# Designing a minibinder for a YdhG-like protein

The target is a bacterial YdhG-like domain-containing protein.

Target sequence: MKTYETVDEYIADHSGIQQIKLREMRALLCAAAPDALEKINYGIPTLDLKGNLVHFAAAQKHIGFYPGPSGIESFPEECAKYLGGKGTLRFSLTEELPKSLIEKIVRLRVEQNLNKVTKQKKQTK

Starting binder sequence: SMSRKDMIEEIKDKLKYIQLLGYLAIAIAKGDDNGVNIVLDPMLNVVEKIADRRERVAREAATGEPQ

Computed backbone of the complex, before any changes:
Amino acid sequence: MKTYETVDEYIADHSGIQQIKLREMRALLCAAAPDALEKINYGIPTLDLKGNLVHFAAAQKHIGFYPGPSGIESFPEECAKYLGGKGTLRFSLTEELPKSLIEKIVRLRVEQNLNKVTKQKKQTK
Amino acid sequence: SMSRKDMIEEIKDKLKYIQLLGYLAIAIAKGDDNGVNIVLDPMLNVVEKIADRRERVAREAATGEPQ
Repeated sequence: MKTYETVDEYIADHSGIQQIKLREMRALLCAAAPDALEKINYGIPTLDLKGNLVHFAAAQKHIGFYPGPSGIESFPEECAKYLGGKGTLRFSLTEELPKSLIEKIVRLRVEQNLNKVTKQKKQTK
Repeated sequence: SMSRKDMIEEIKDKLKYIQLLGYLAIAIAKGDDNGVNIVLDPMLNVVEKIADRRERVAREAATGEPQ
């Protein structure tokens, strides 16, 4: 079974439109969360900023984006077209990525992760 | 009858599914509800891929022609 240690490794193991879309997705996510670190979690590319932030992966016919339920529920009308399940958006390989929506979701998730850590510190004091 | 290429792809899909079962078990054991959702999505994709292949193979057997 194929496993990956880095996001570079994961993307390099893909080709064609999947690889192109993975690179576009990675660039969008890293630009929207410049302080996040890249890792592999559950076998897929993951951004970490004070914990897991967002994940993404290539599938046969789409790019999967996994910002979690709270990221999606904040933009229900814009996400409805792409909804793949709870906490999951699916972007067809034949369509352009919805860059503005992805950036909004990532910025919200960044704020949530930073606020979660702040609230946890206050509660334990 | 399934071609050699179809048999190899189905084996790869089944191995991917087994790997995802391992990740699902880890997510459940950790109580990582978001991790469960992340793993479930590609599991559904693998099931759909297998189902689509078997449906195509069944059509080809009924018609006698590859599609």

All structures and effects on binding described here are computed, with outcomes judged by an interface score rather than measured in an experiment.

## Round 1

Q: What happens when the starting binder takes the mutations Gln19 to Phe, Lys30 to Ala and Gly35 to Asn?

A: Predicted binding is greatly reduced, so the starting design stays. Originally, binder Gln19 rests against target Met1 and hydrogen-bonds to the backbone of target Lys2, while binder Lys30 and Gly35 graze target Tyr42. The variant cannot be placed reliably on the target, leaving its contacts and the cause unknown.

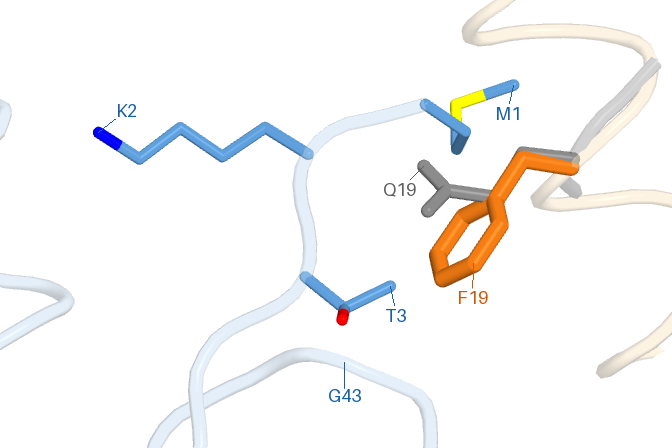
Binder Gln19 to Phe near target Met1, Lys2 and Thr3, with the old side chain gray, the new one orange and target residues blue. Each close-up shows one of several predicted models, with close polar atoms joined by dashes; the text follows the consensus of the predictions, so the two can differ.

## Round 2

Q: How does the binder fare with Leu15 to Phe, Asp32 to Met and Asp41 to Phe?

A: It is far inferior by the score and is dropped. Binder Leu15 only brushes target Met1, but Asp32, in the binder's loop, hydrogen-bonds to target Tyr42. Binder Asp41, on helix 2, hydrogen-bonds to target Tyr66 and forms a salt bridge with target Arg90. Nonpolar replacements cannot supply those bonds, a plausible cause, although no dependable pose emerges.

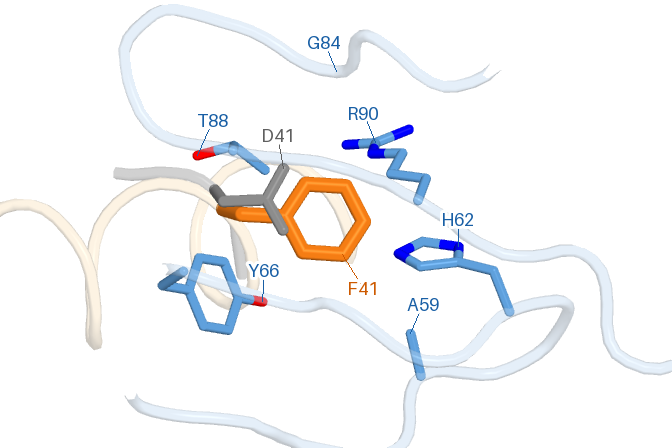
Binder Asp41 to Phe, laid onto the earlier design's pose, near target Tyr66, Thr88 and Arg90.

## Round 3

Q: What does Ile26 to Glu do in the binder's helix 1?

A: Predicted binding is improved, making this the best design so far. Isoleucine hardly reaches target Tyr42, whereas glutamate packs against it, and binder Leu15 now settles against target Met1. The longer side chain may reach the ring more easily while leaving its charge exposed to water.

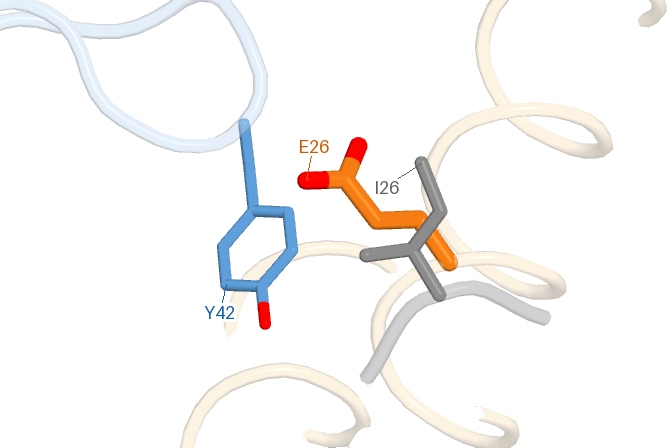
Binder Ile26 to Glu beside target Tyr42.

## Round 4

Q: With Glu26 in place, what follows from Lys12 to Tyr, Lys16 to Ile and Gln19 to Thr?

A: The variant is inferior by the score and is set aside. Binder position 12 stays off the target. Binder Ile16 gains contact with target Met1, and Thr19 retains it but lacks the bond to target Lys2. Packing also disappears between binder Leu15, Ile38 and Asn45 and target Met1, Ile44 and Ala59, respectively, suggesting a looser fit along both helices.

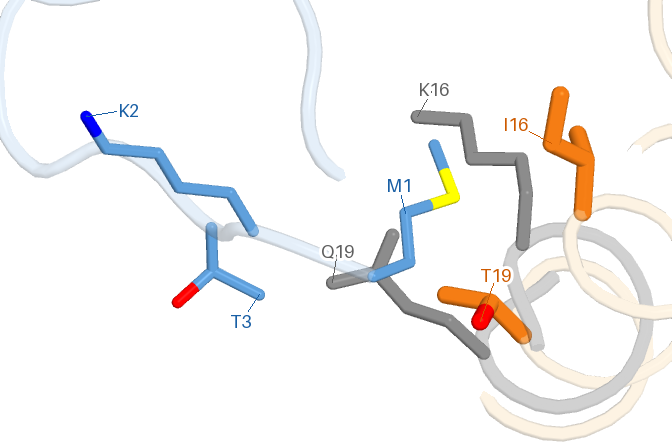
Binder Gln19 to Thr and Lys16 to Ile near target Met1, Lys2 and Thr3.

## Round 5

Q: What is the effect of combining Lys12 to Ile, Gln19 to Phe and Tyr23 to Met?

A: Predicted binding is sharply reduced, and the mutations are discarded. Binder Lys12 has no lasting contact to lose, but Gln19 meets target Met1 and Lys2, and binder Tyr23 lies against target Tyr42 and Gly43. Removing that broad ring may matter, though the variant's placement is too uncertain to tell.

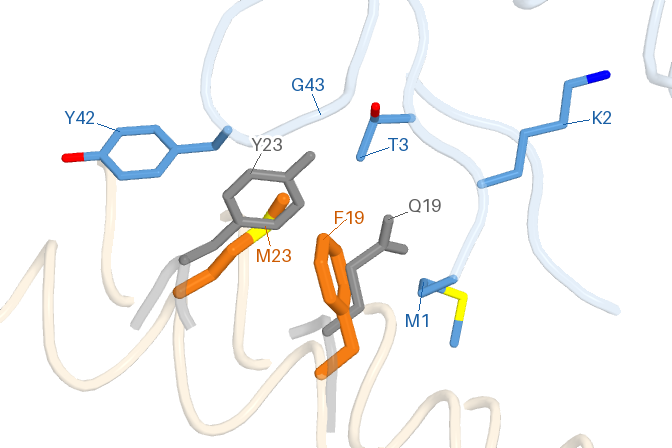
Binder Gln19 to Phe and Tyr23 to Met near target Met1, Lys2, Tyr42 and Gly43.

## Round 6

Q: How does the binder respond to Glu55 to Ala in helix 2?

A: Predicted binding is essentially unchanged, and Glu55 stays. Neither side chain makes steady contact with the target, so the charge here appears to contribute little to the interface.

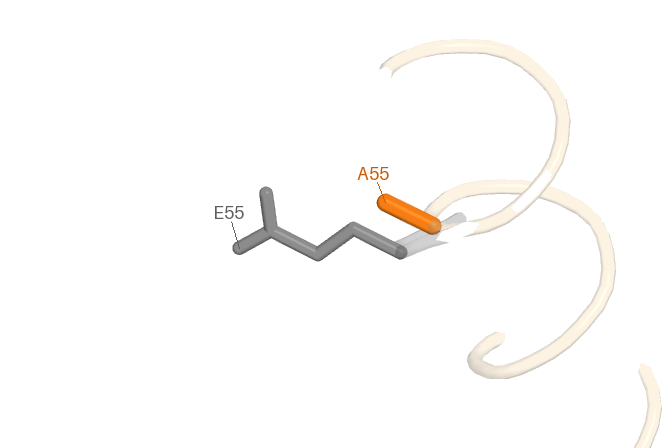
Binder Glu55 to Ala, with no target residue close enough to be drawn.

## Round 7

Q: What about Leu44 to Ser on the same helix?

A: The two designs are about level by the score, so Leu44 remains. Leucine just skims target Arg90, while serine's hydroxyl hydrogen-bonds to it. An exposed hydrogen bond competes with water, which may explain why it adds so little.

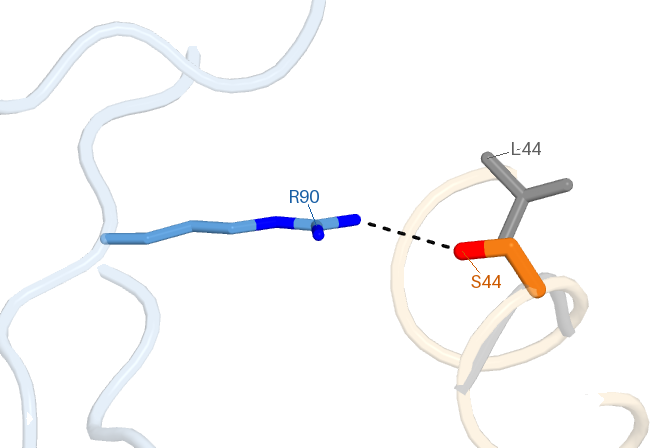
Binder Leu44 to Ser beside target Arg90.

## Round 8

Q: What comes of Lys14 to Leu, Pro42 to Leu and Lys49 to Ser?

A: The variant is far superior by the score and becomes the best design so far, carrying all three mutations forward. Binder position 14 remains away from the target. Binder Pro42 only grazes target Tyr66, whereas Leu42 packs against target Ile44, which binder Ile38 no longer touches. Binder Ser49 hydrogen-bonds to target Gln60, where lysine merely leans on it, and binder Asn45 gains a hydrogen bond to target Arg90.

Leucine suits a nonpolar neighbour, and replacing proline may steady helix 2, but no mutation can be credited individually.

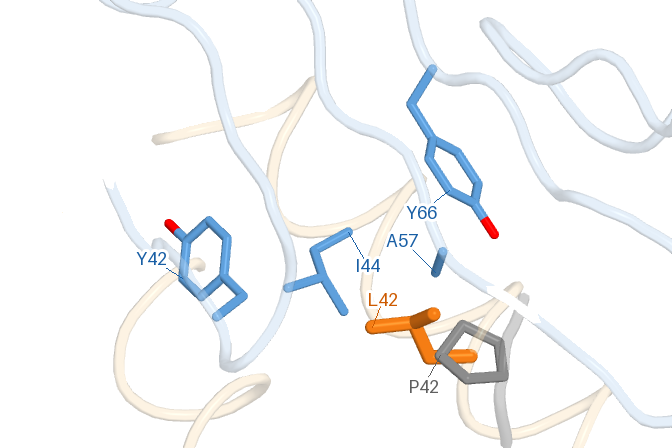
Binder Pro42 to Leu among target Tyr42, Ile44, Ala57 and Tyr66.

## Round 9

Q: How does this design fare with Leu15 to Ala, Gln19 to Phe and Asn45 to Asp?

A: Predicted binding is reduced, so none is adopted. Binder Ala15 loses target Met1, while Phe19 touches target Met1 and Thr3 without bonding to Lys2. Binder Asp45 keeps the contacts with target Ala59 and His62 and turns the hydrogen bond to target Arg90 into a salt bridge. Binder Glu26 leaves target Tyr42. Any benefit from the charge pair seems outweighed.

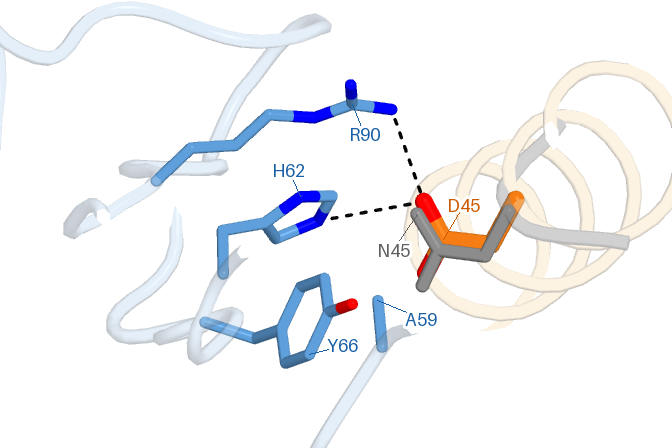
Binder Asn45 to Asp near target Ala59, His62 and Arg90.

## Round 10

Q: What if Asn45 to Asp comes with Gln19 to Tyr and Gly35 to Pro?

A: This combination is far inferior by the score and is rejected. Binder Asp45 again pairs with target Arg90, and Tyr19 keeps target Met1 but not the Lys2 bond. Binder Pro35 now presses on target Tyr42, binder Leu42 reaches target Tyr66, and binder Glu26 loses its contact. Proline may strain helix 2, but the contacts alone do not explain so large a drop.

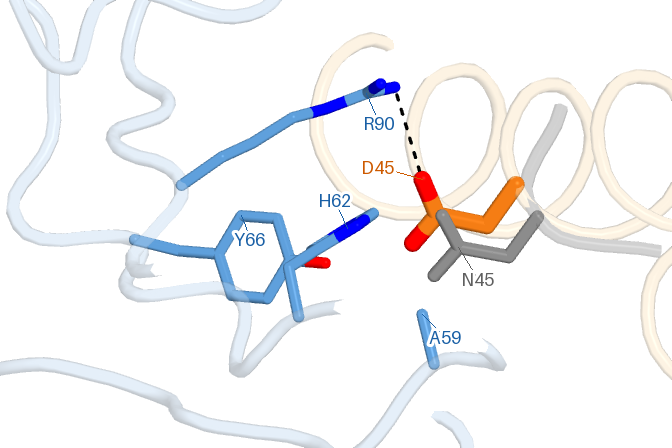
Binder Asn45 to Asp with target His62, Tyr66 and Arg90 alongside.

## Round 11

Q: What results from Glu26 to Lys, Leu42 to Val and Ser49 to Lys?

A: Predicted binding is reduced, and the best design so far stands. Binder Lys26 loses target Tyr42, the shorter Val42 still touches target Ile44, and binder Lys49 trades the hydrogen bond to target Gln60 for simple packing. Binder Asn37, Asp41 and Asn45 also lose contacts with target Lys86, Thr88 and His62, respectively, so helix 2 probably sits less snugly.

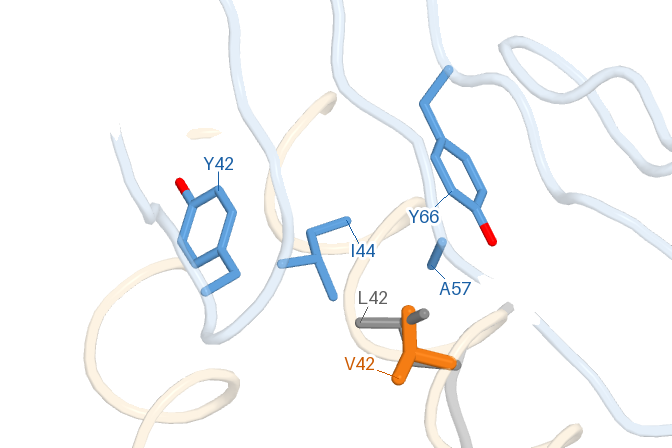
Binder Leu42 to Val near target Ile44, Ala57 and Tyr66.

## Round 12

Q: How do Gln19 to Ile, Gly35 to Trp and Asn37 to Tyr affect the binder?

A: Together they are inferior by the score and are not kept. Binder Ile19 touches target Met1 without the Lys2 bond. Binder Trp35 spreads across target Asn41, Tyr42 and His55, and binder Tyr37 adds a hydrogen bond to the existing contact with target Lys86. However, binder Tyr23 leaves target Gly43, hinting that the added bulk disturbs the fit.

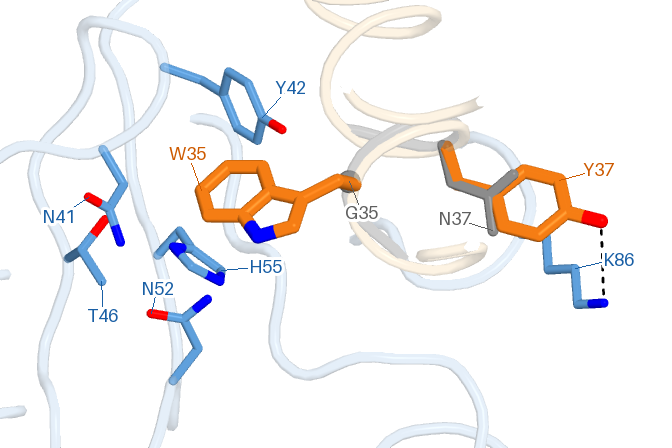
Binder Gly35 to Trp and Asn37 to Tyr near target Asn41, Tyr42, His55 and Lys86.

## Round 13

Q: What is the outcome of Ala27 to Ser, Asn37 to Gln and Asp52 to Pro?

A: Predicted binding is reduced, and all three are dropped. Binder Ser27 and Gln37 now scarcely reach target Tyr42 and Lys86, respectively, and binder Pro52 forfeits a salt bridge with target Lys61. Binder Glu26 also slips off target Tyr42. New packing by binder Ile38 on target Tyr42, and binder Leu42 on target Tyr66, apparently fails to compensate.

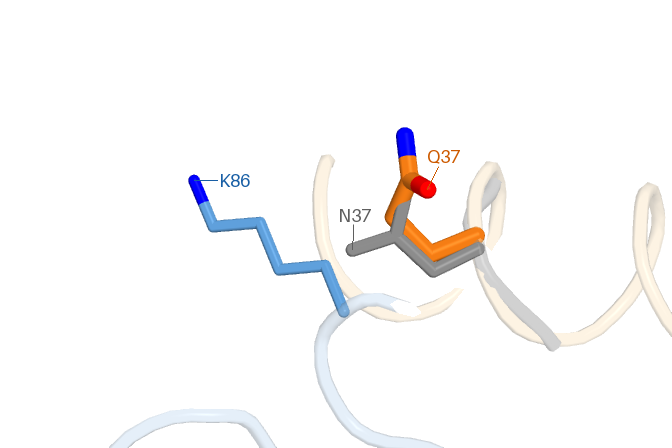
Binder Asn37 to Gln beside target Lys86.

## Round 14

Q: What does Leu42 to Phe do by itself?

A: It is far inferior by the score, so leucine stays. The ring keeps target Ile44 and adds target Ala57 and Tyr66, but hydrogen bonds vanish between binder Gln19 and target Lys2 and between binder Asn45 and target His62. Phenylalanine is probably too bulky for this site, shifting the binder out of position.

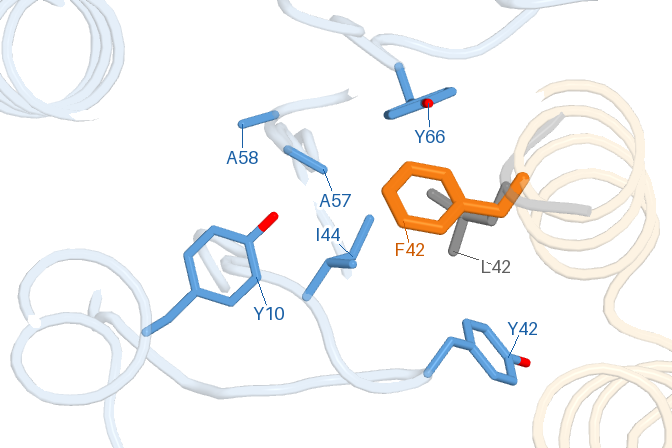
Binder Leu42 to Phe among target Ile44, Ala57 and Tyr66.

## Round 15

Q: What happens with Tyr23 to Leu, Gly35 to Tyr and Val39 to Thr?

A: Predicted binding is greatly reduced, and the variant is abandoned. Binder Tyr35 packs against target Tyr42, but binder Leu23 and Thr39 lose that ring, as do Glu26 and Ala27. The contacts with target Gly43 and Lys2 go too. A large residue at binder position 35 seems a poor substitute for the cluster surrounding target Tyr42.

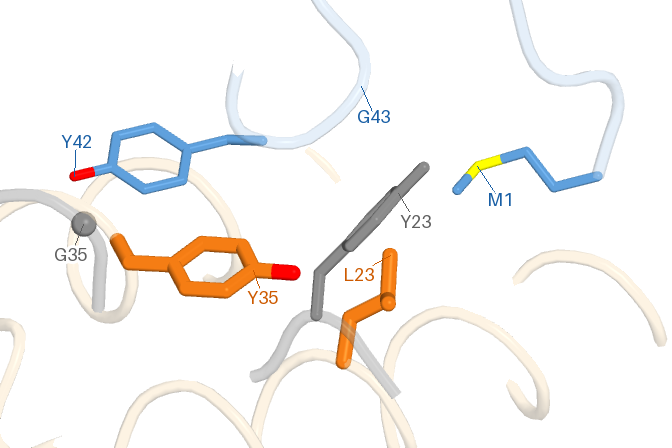
Binder Tyr23 to Leu and Gly35 to Tyr near target Tyr42 and Gly43.

## Round 16

Q: How does Gln19 to Met perform alone?

A: Predicted binding is roughly unchanged, and Gln19 is retained. Methionine still packs against target Met1, although the bond to target Lys2 disappears and binder Glu26 leaves target Tyr42. Neither contact therefore seems essential, and their loss is unlikely to fully explain the earlier setbacks.

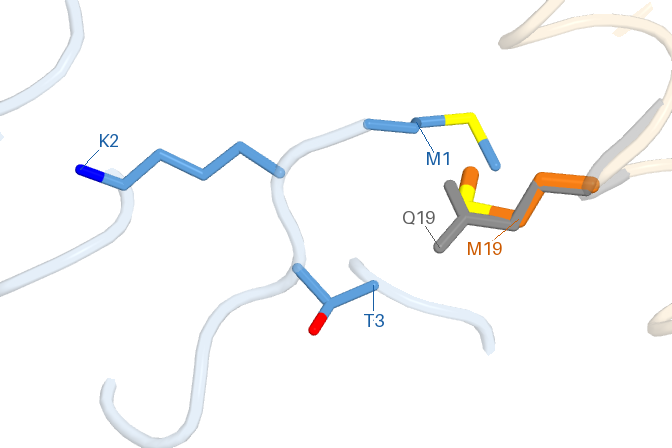
Binder Gln19 to Met near target Met1, Lys2 and Thr3.

## Round 17

Q: What is the effect of Leu15 to Ile?

A: The designs are comparable by the score, and Leu15 remains. Both side chains rest against target Met1, which seems to accept either shape of this similarly sized nonpolar group.

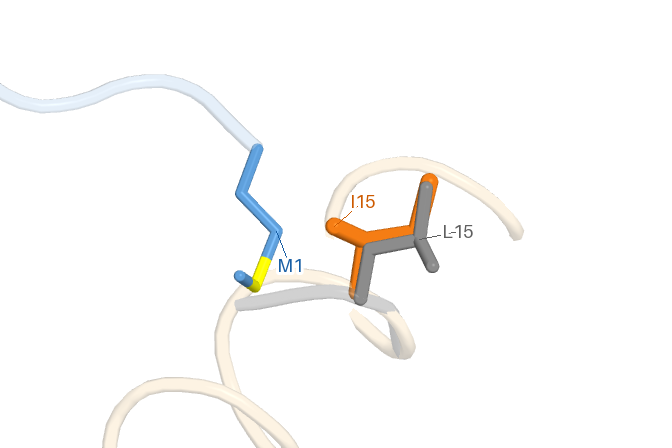
Binder Leu15 to Ile beside target Met1.

## Round 18

Q: What follows from Ile38 to Tyr, Asn45 to Met and Ser49 to Asp?

A: The variant is inferior by the score and is not adopted. Binder Tyr38 keeps target His55 and Tyr66, adds packing on target Tyr42 and Ile44, and hydrogen-bonds to target Asn41 and His55. Binder Met45 still touches target Ala59 and His62 but loses the hydrogen bonds to His62 and Arg90, while binder Asp49 touches target Gln60 without bonding. These polar losses may outweigh the tyrosine's gains.

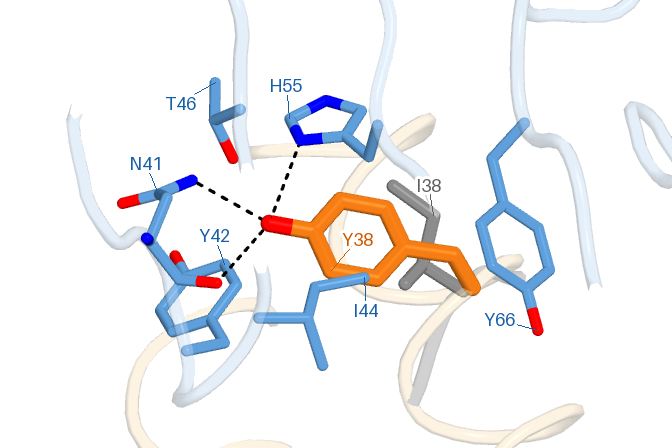
Binder Ile38 to Tyr among target Asn41, Tyr42, Ile44, His55 and Tyr66.

## The final design and what the target wants

The overall best comes from round 8 and carries Lys14 to Leu, Ile26 to Glu, Pro42 to Leu and Lys49 to Ser. It is far superior to the start by the score, with a confidently predicted interface.

Final binder sequence: SMSRKDMIEEIKDLLKYIQLLGYLAEAIAKGDDNGVNIVLDLMLNVVESIADRRERVAREAATGEPQ

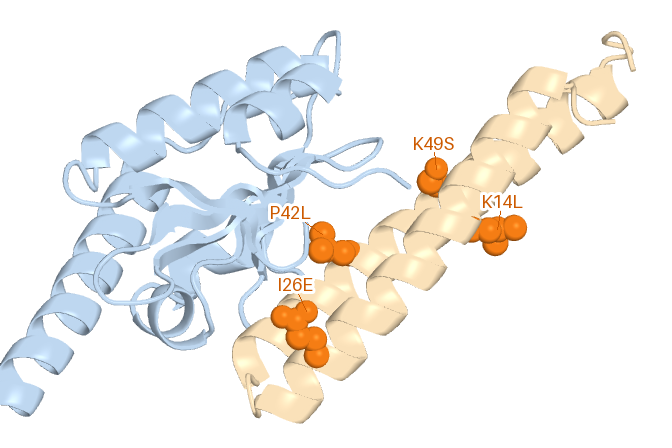
The final complex, with the target pale blue, the binder pale orange and side chains that differ from the start as orange spheres.

The predictions favor surrounding target Tyr42 with the binder's aromatic Tyr23, long Glu26, small Ala27 and nonpolar Val39, with Asp32 supplying a hydrogen bond. They favor medium-sized nonpolar side chains at binder position 42, against target Ile44, and position 38, against target His55 and Tyr66. Near target Met1, the binder can use leucine or isoleucine at 15 and glutamine or methionine at 19.

Along the rest of helix 2, the favored design is polar. Binder Asp41 and Glu48 pair with target Arg90, binder Asp52 pairs with target Lys61, and binder Asn45 and Ser49 hydrogen-bond to target His62 and Gln60, respectively. Many of these positions are untested individually.

The clearest thing to avoid is phenylalanine at binder position 42. Combined mutations also caution against replacing Gly35 or Tyr23, or making positions 32, 41 and 45 nonpolar. Throughout, the predictions favor side chains that preserve the overall fit over larger ones that simply touch more of the target.